Reading an antibody interface with UPF0235 protein H0W84_05565

The starting design is an antibody Fv modelled against the Bacteroidota UPF0235 protein H0W84_05565, possibly just one domain of it.

Target: MKRLDKNTMIPLIVKIKPGAFKDEISVDAEENWIIKIKGKSIDGEANIYLIKFLATEFDLRKSDIVLEKGLTSRFKKINVNIDQARFEKLVEKYKK

Starting design: VH: QVQLVQSGAEVKKPGSSVKVSCKASGGTSSNYIISWVRQAPGQGLEWMGGIFFFLGTANYAQKFQGRVTITADESTSTAYMELSSLRSEDTAVYYCARFRLGVYLVIDIWGQGTMVTVSS VL: DIQMTQSPSTLSASVGDRVTITCRASRDILMELAWYQQKPGKAPKLLIYLASAVKSGVPSRFSGSGSGTEFTLTISSLQPDDFATYYCQQSKDLFPLTFGGGTKVEIK

A model of the two together, with the target as the first chain:
Amino acid sequence: MKRLDKNTMIPLIVKIKPGAFKDEISVDAEENWIIKIKGKSIDGEANIYLIKFLATEFDLRKSDIVLEKGLTSRFKKINVNIDQARFEKLVEKYKK
Amino acid sequence: QVQLVQSGAEVKKPGSSVKVSCKASGGTSSNYIISWVRQAPGQGLEWMGGIFFFLGTANYAQKFQGRVTITADESTSTAYMELSSLRSEDTAVYYCARFRLGVYLVIDIWGQGTMVTVSS
Amino acid sequence: DIQMTQSPSTLSASVGDRVTITCRASRDILMELAWYQQKPGKAPKLLIYLASAVKSGVPSRFSGSGSGTEFTLTISSLQPDDFATYYCQQSKDLFPLTFGGGTKVEIK
């Protein structure tokens, strides 16, 4: 991977809902990102799981998703190495 | 569209407190941060603190720690900022601003501002 | 805290001039920088987010550039409506959010 990712990263804050029956991404009408995960843990293993899930869903490498310190237990700031046009397609994909 | 409407101007004496309200209208979600930013006459913008609206969890700038309290009432879509032990240097316009959590992490909406004048 | 240093503090210019305003961050903030315009008696208005993305409805003469620690707002041909104060703001750290000191653009 090359180092242009810092200059193209898109930041967002996502709401985590643990304990769901399946892993799922949804984006509401106000563009809030909700990520349901099956596990109830919010520790370091849960963060690794979250990154893997997002990388698979976005069709990106795990290194393209950088988890910053959580803002609260339920809200996490992430940076996604993706161009804006492709990111906007992801928003439409998950919009409910 | 979403609007932030603040309470009216206030004149206060030193040592008293002021509580400014900020009502969000036109939106259906509470997944945002309401930030409070003040601007003294002829001066720049100064962030005072912010609150995760739906959680009620507030964070404060160190300068204001101990004097400022930020709260939210989700049922009325209203945030409040209370500043105590007022001094003349607290004379400023106080803005509330919505920091959208989803995409791009921007302040997309500002309230109209509330002038607070502290004078004896 | 991430300190934002904005320069110049005041800039005198004529209609038609190219205006450049600089903002420096005390730490790497990637592209998490916004620019606001504020006119007297009004709340600030968002112009540019993510360092270079221009908000819908903002005139094309406004552009932003930079990443990391150094950022620039450019007005390619200054218009009468552009005499205002401009602020940068970082969102790399949300608590606290920090603003530059502002640049007042005045008529020469």

H: and L: mark heavy- and light-chain residues, numbered sequentially along each chain; target residues have no prefix. Every structure is computed, and every effect comes from a model's assessment of the interface rather than from measurement.

The heavy chain lays hydrophobic side chains from CDR-H2 and CDR-H3 over the strand residues Pro11, Ile13 and Phe75, while CDR-H1 hydrogen-bonds to Glu30 and Asn32. The light chain rests against Leu71 and forms salt bridges with Lys77 and Glu68.

Round 1. Judged against the running best, here the starting design, H:L105W confers diminished predicted binding. H:Leu105 in CDR-H3 packs against Pro11, Ile13 and Lys77, and tryptophan keeps only the first two. Its broad, rigid ring may fit this spot less well.

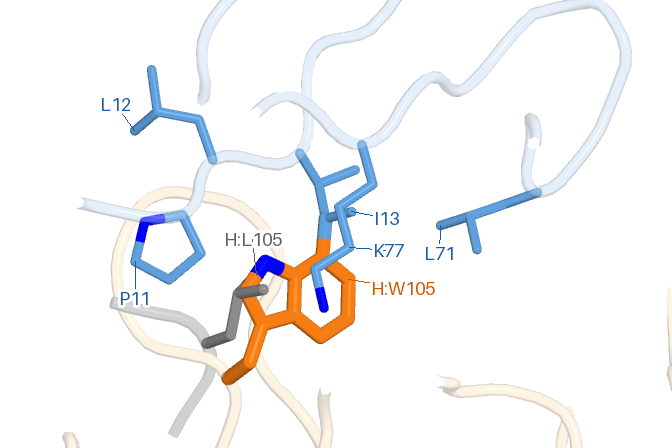
H:L105W near Pro11, Ile13 and Lys77, with the old side chain gray, the new one orange and target residues blue. Throughout, dashed lines are the polar contacts of just the one model drawn; the discussion ignores those that don't recur across predictions.

Round 2. The variant combining H:T28H, H:S29N and H:N31Q in CDR-H1 gets a computed verdict of inconsequential. H:His28 skims Glu30 as threonine did, and H:Asn29 gives up serine's bonds to Glu30 and Asn32. However, H:Gln31 extends from Asn32 to Lys15 and Phe75, and H:Ser30 bonds to Glu30, so gains may offset losses.

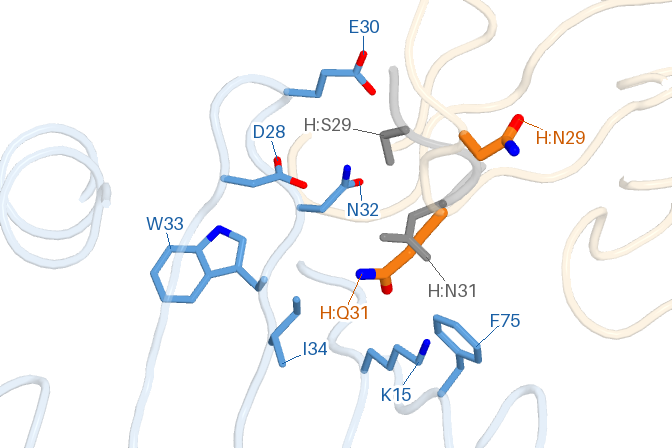
H:N31Q and H:S29N near Lys15, Glu30, Asn32 and Phe75.

Round 3. For the binder carrying L:S91G, predicted association is disfavored relative to the running best. This CDR-L3 position keeps its backbone hydrogen bond to Lys77, though distant H:Ser29 stops packing against Glu30. The local contacts offer no explanation; glycine may loosen the loop.

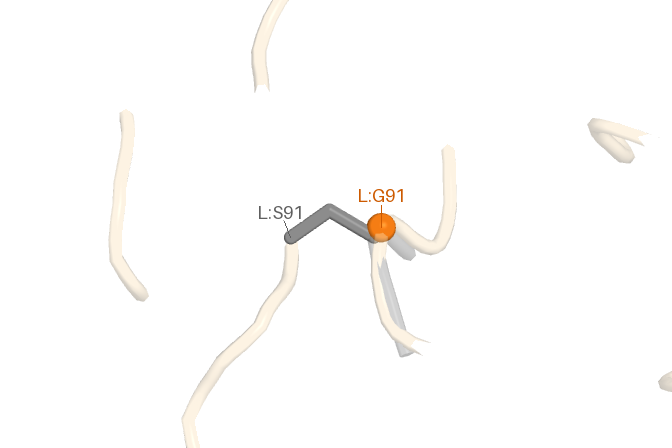
L:S91G, with no target residue close enough to draw.

Round 4. Variant H:L55F shows no real change in predicted affinity. In CDR-H2, leucine touches Phe75, whereas phenylalanine also reaches Thr72 and Arg74. Neighboring H:Phe54 loses Phe75, so one ring may simply take over from another.

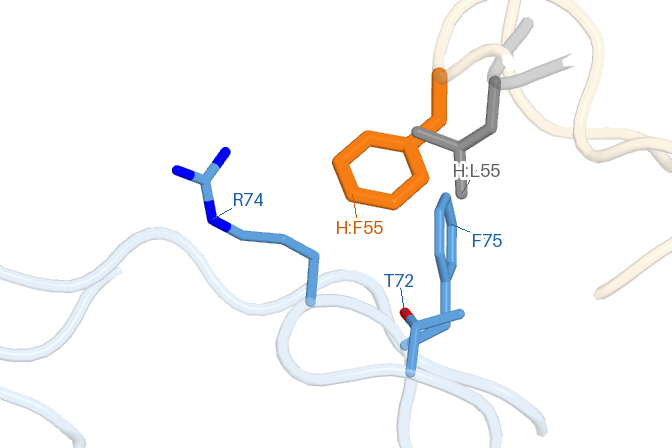
H:L55F beside Thr72, Arg74 and Phe75.

Round 5. With H:T28D, L:K92R and L:L94Q in place, predicted binding falls. H:Asp28 gains a backbone bond to Glu30, while H:Ser29 loses contacts there. L:Arg92 keeps the Glu68 salt bridge but sits near positive Lys77. Polar L:Gln94 only grazes Leu71, where leucine packed, and H:Phe52 leaves Thr72. Lost packing is a plausible cost, but the edits are confounded.

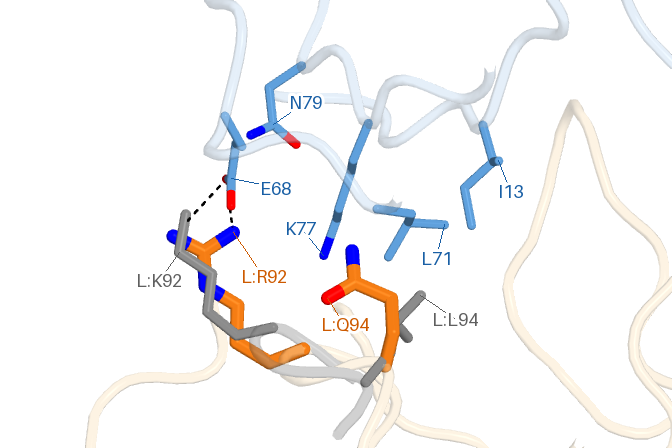
L:K92R and L:L94Q near Glu68, Leu71 and Lys77.

Round 6. Judged against the running best, H:T28S leaves predicted binding about the same. Threonine only brushes Glu30, while serine bonds to it through both backbone and side chain. Hydrogen bonds on a loop may gain little because they replace bonds to water.

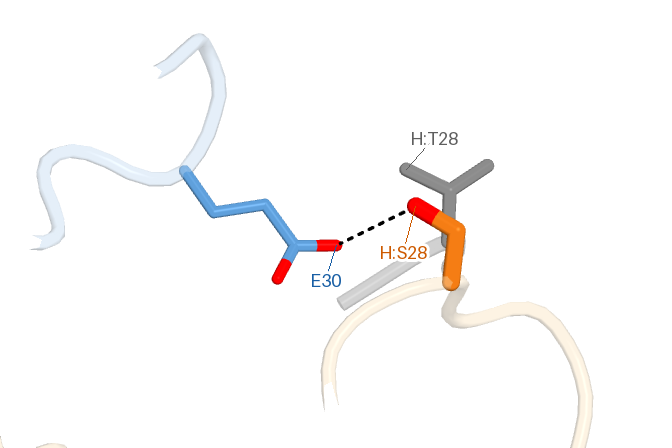
H:T28S beside Glu30.

Round 7. For H:L55A, the computed verdict is inconsequential. Alanine gives up leucine's contact with Phe75, and H:Ser29 loses contacts with Glu30, while H:Arg98 gains a salt bridge to Glu30 and L:Leu30 meets Met9. Together with round 4, this suggests that H:55 tolerates a range of sizes.

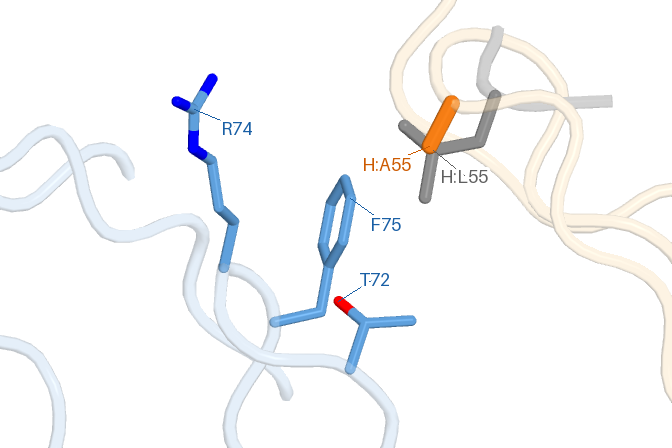
H:L55A near Thr72, Arg74 and Phe75.

Round 8. For the binder carrying L:K92R alone, predicted association is on par with the running best. Arginine preserves lysine's salt bridge to Glu68 and backbone bond to Lys77, despite bringing its charge near Lys77. Either cation seems to serve, which points to the other edits, or the combination, in round 5.

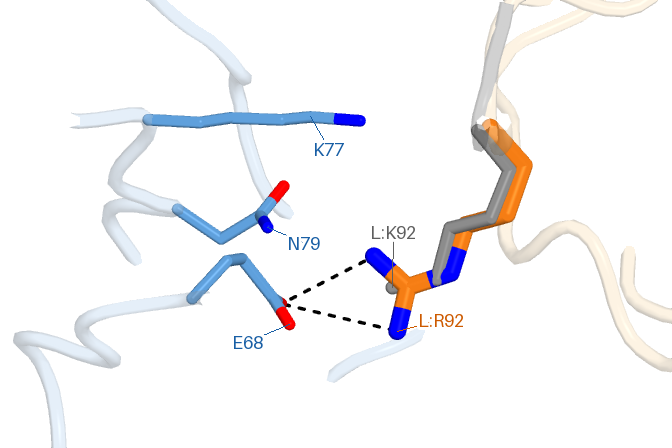
L:K92R near Glu68, Lys77 and Asn79.

Round 9. Variant L:A53S shows a gain in predicted affinity and becomes the running best. The CDR-L2 alanine grazes Gln84, and serine has no lasting target contact. Elsewhere H:Asn31 gains a hydrogen bond to Lys15, H:Ser29 loses one to Glu30, and H:Phe54 leaves Phe75. Any benefit appears indirect.

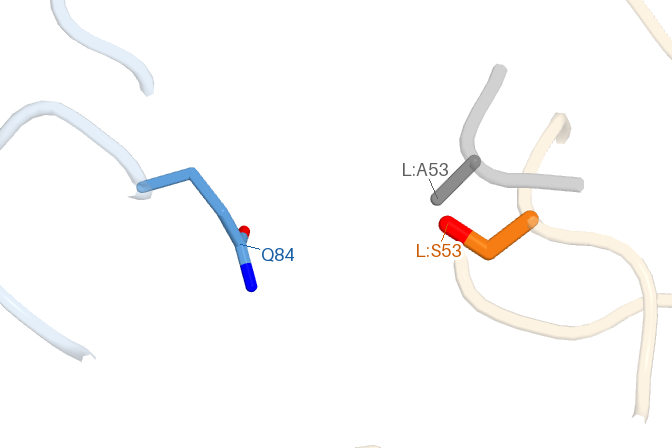
L:A53S near Gln84.

Round 10. With L:E32W in place, predicted binding falls sharply. The CDR-L1 glutamate packs against Pro11 and pairs with Lys77, despite lying near negative Glu68. With tryptophan, the model cannot place the binder reliably, so the new contacts are unknown. Lost charge pairing and added bulk are both plausible causes.

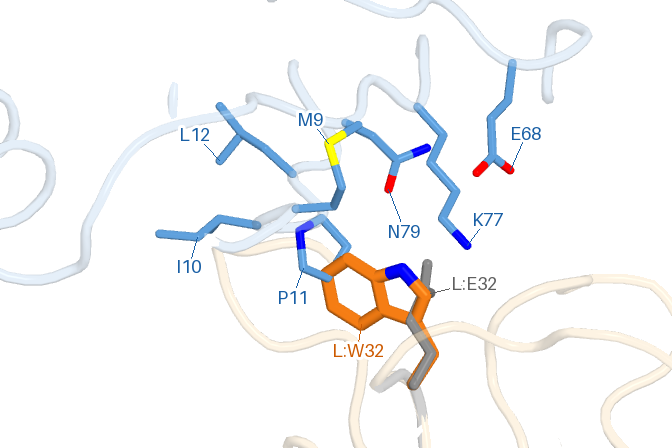
L:E32W laid onto the earlier design's pose, near Pro11, Glu68 and Lys77.

Round 11. Judged against the running best, H:G102A confers diminished predicted binding. H:Gly102 in CDR-H3 makes a backbone-to-backbone hydrogen bond with Ile13. Alanine loses it and packs against Glu31 instead. Even a methyl group may keep the loop from lying close to the strand.

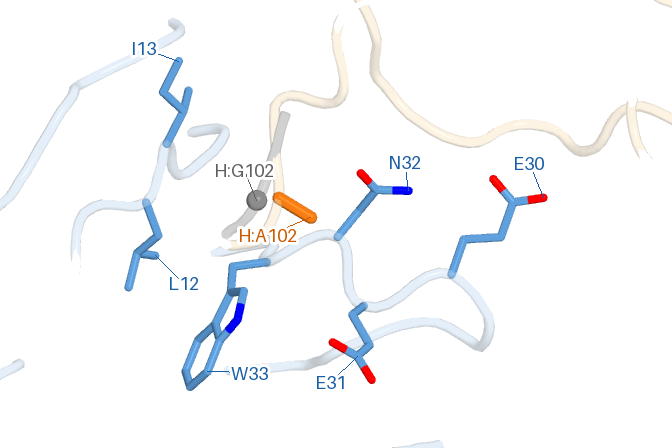
H:G102A near Ile13 and Glu31.

Round 12. For H:L105F, the computed verdict is detrimental. Phenylalanine keeps Pro11, Ile13 and Lys77 and adds Leu12, while H:Asn31 loses its bond to Lys15. Both aromatic replacements fare worse than leucine, suggesting that shape matters more here than touching additional residues.

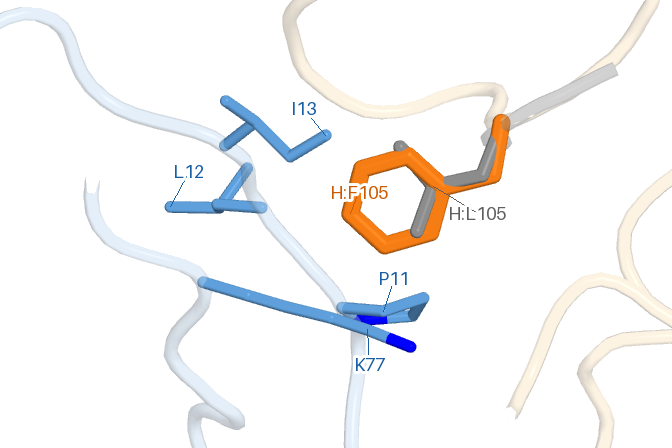
H:L105F beside Pro11, Leu12, Ile13 and Lys77.

Round 13. For the binder carrying H:G102S, H:Y104R and L:L30T, predicted association is disfavored relative to the running best. H:Ser102 loses the Ile13 backbone bond and only grazes Glu31, as does H:Arg104, where tyrosine had no stable contact. L:Thr30 drops leucine's faint contacts with Met9 and Asn79. The lost bond echoes round 11, though no edit is isolated here.

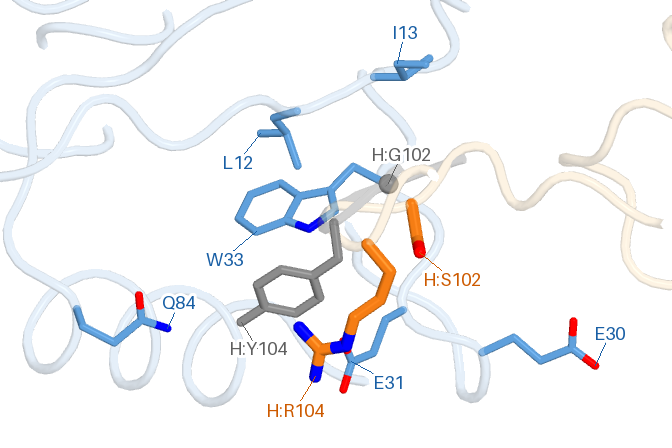
H:G102S and H:Y104R near Ile13 and Glu31.

Round 14. Variant H:F54E shows a gain in predicted affinity and joins L:A53S in the running best. The CDR-H2 phenylalanine has had no lasting target contact since round 9. Glutamate forms a salt bridge with Lys15, and H:Ser29 regains a bond to Glu30. Trading an idle hydrophobic ring for a complementary charge likely explains the gain.

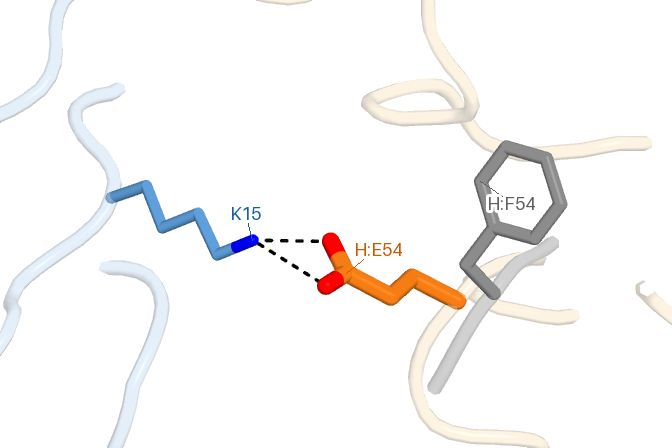
H:F54E beside Lys15.

Round 15. With H:L101V in place, predicted binding falls. Valine still touches Ile13 and Phe75, but surrounding contacts shift: H:Tyr104 trades a bond to Glu31 for a backbone bond to Pro11, H:Leu105 gains packing, and CDR-H2 loses some on Thr72 and Arg74. The shorter side chain may fill this hydrophobic patch less snugly.

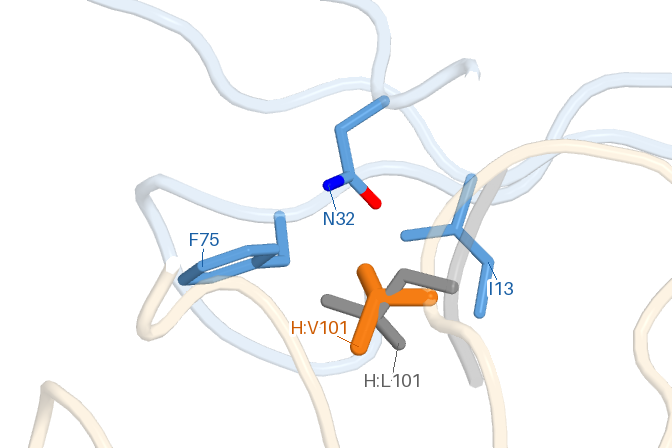
H:L101V beside Ile13 and Phe75.

Round 16. Judged against the running best, H:N31I, H:L55I and L:M31Q together confer improved predicted binding, and all are carried forward. H:Asn31 bonded to Lys15 and touched Asn32; isoleucine packs against both, plus Ile34 and Phe75. H:Ile55 keeps Thr72 and Phe75 but drops Arg74. L:Gln31 bonds to the backbone of Met9, which methionine only brushed. Broader hydrophobic cover and the new bond may both help, but the credit cannot be divided.

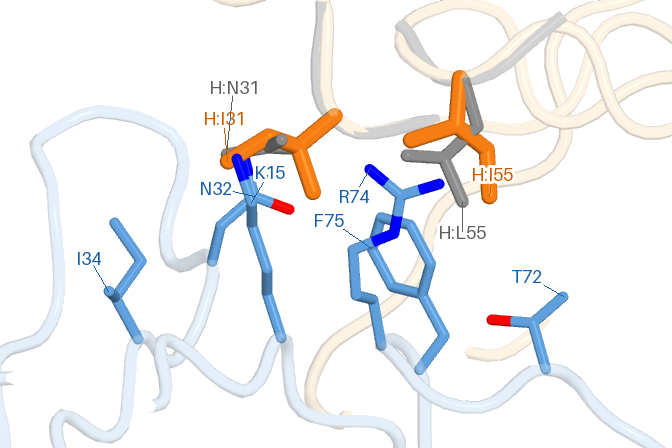
H:N31I and H:L55I near Lys15, Ile34, Thr72 and Phe75.

Round 17. For H:F52V, the computed verdict is detrimental. The CDR-H2 phenylalanine spans Thr72 and Phe75, while valine reaches only Phe75. H:Thr57 also loses Thr72, and two hydrogen bonds to Glu30 and Glu31 disappear, despite added packing elsewhere. The ring's reach probably helps seat this loop.

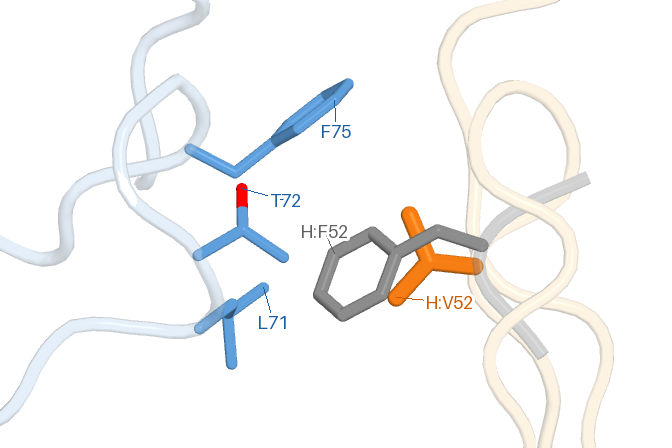
H:F52V near Leu71, Thr72 and Phe75.

Round 18. For the binder carrying H:S30G, predicted association is disfavored relative to the running best. Neither residue holds a target contact, but nearby H:Thr28 loses its backbone bond to Glu30, while L:Leu50 regains Pro11. As in round 3, glycine may make a contact loop too flexible.

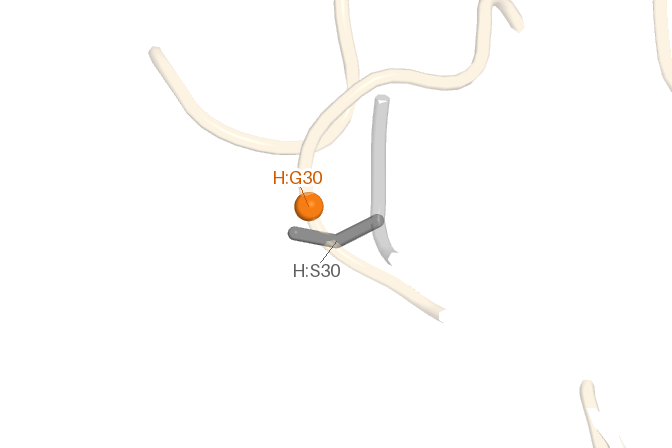
H:S30G, with no target residue close enough to draw.

The best design overall comes from round 16 and carries H:N31I, H:F54E, H:L55I, L:M31Q and L:A53S. Its predicted binding is far better than the starting design's, and its interface is modelled with confidence.

Final design: VH: QVQLVQSGAEVKKPGSSVKVSCKASGGTSSIYIISWVRQAPGQGLEWMGGIFFEIGTANYAQKFQGRVTITADESTSTAYMELSSLRSEDTAVYYCARFRLGVYLVIDIWGQGTMVTVSS VL: DIQMTQSPSTLSASVGDRVTITCRASRDILQELAWYQQKPGKAPKLLIYLASSVKSGVPSRFSGSGSGTEFTLTISSLQPDDFATYYCQQSKDLFPLTFGGGTKVEIK

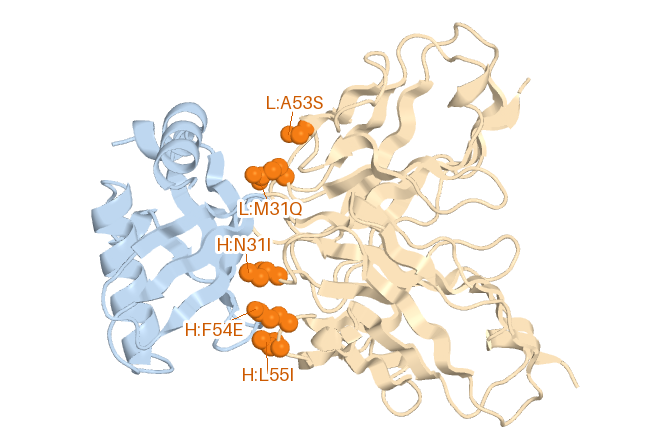
The whole final complex, with the target pale blue, the binder pale orange and side chains that differ from the start as orange spheres.

Against this target, the predictions favor a well-fitted hydrophobic center over Pro11, Ile13 and Phe75: leucines at H:101 and H:105, and phenylalanine at H:52 reaching Thr72. Glycine at H:102 allows backbone pairing with Ile13. Isoleucine at H:31 and glutamine at L:31 belong to a favored combination, while H:55 accepts small or large nonpolar residues. Serine is favored at L:53, for reasons the contacts leave open.

Around that center, the predictions favor complementary charges: glutamate at H:54 for Lys15, glutamate at L:32 for Lys77, and lysine or arginine at L:92 for Glu68. They disfavor aromatic rings at H:105, valine at H:52 or H:101, a side chain at H:102, glycine at H:30 or L:91, and above all tryptophan at L:32.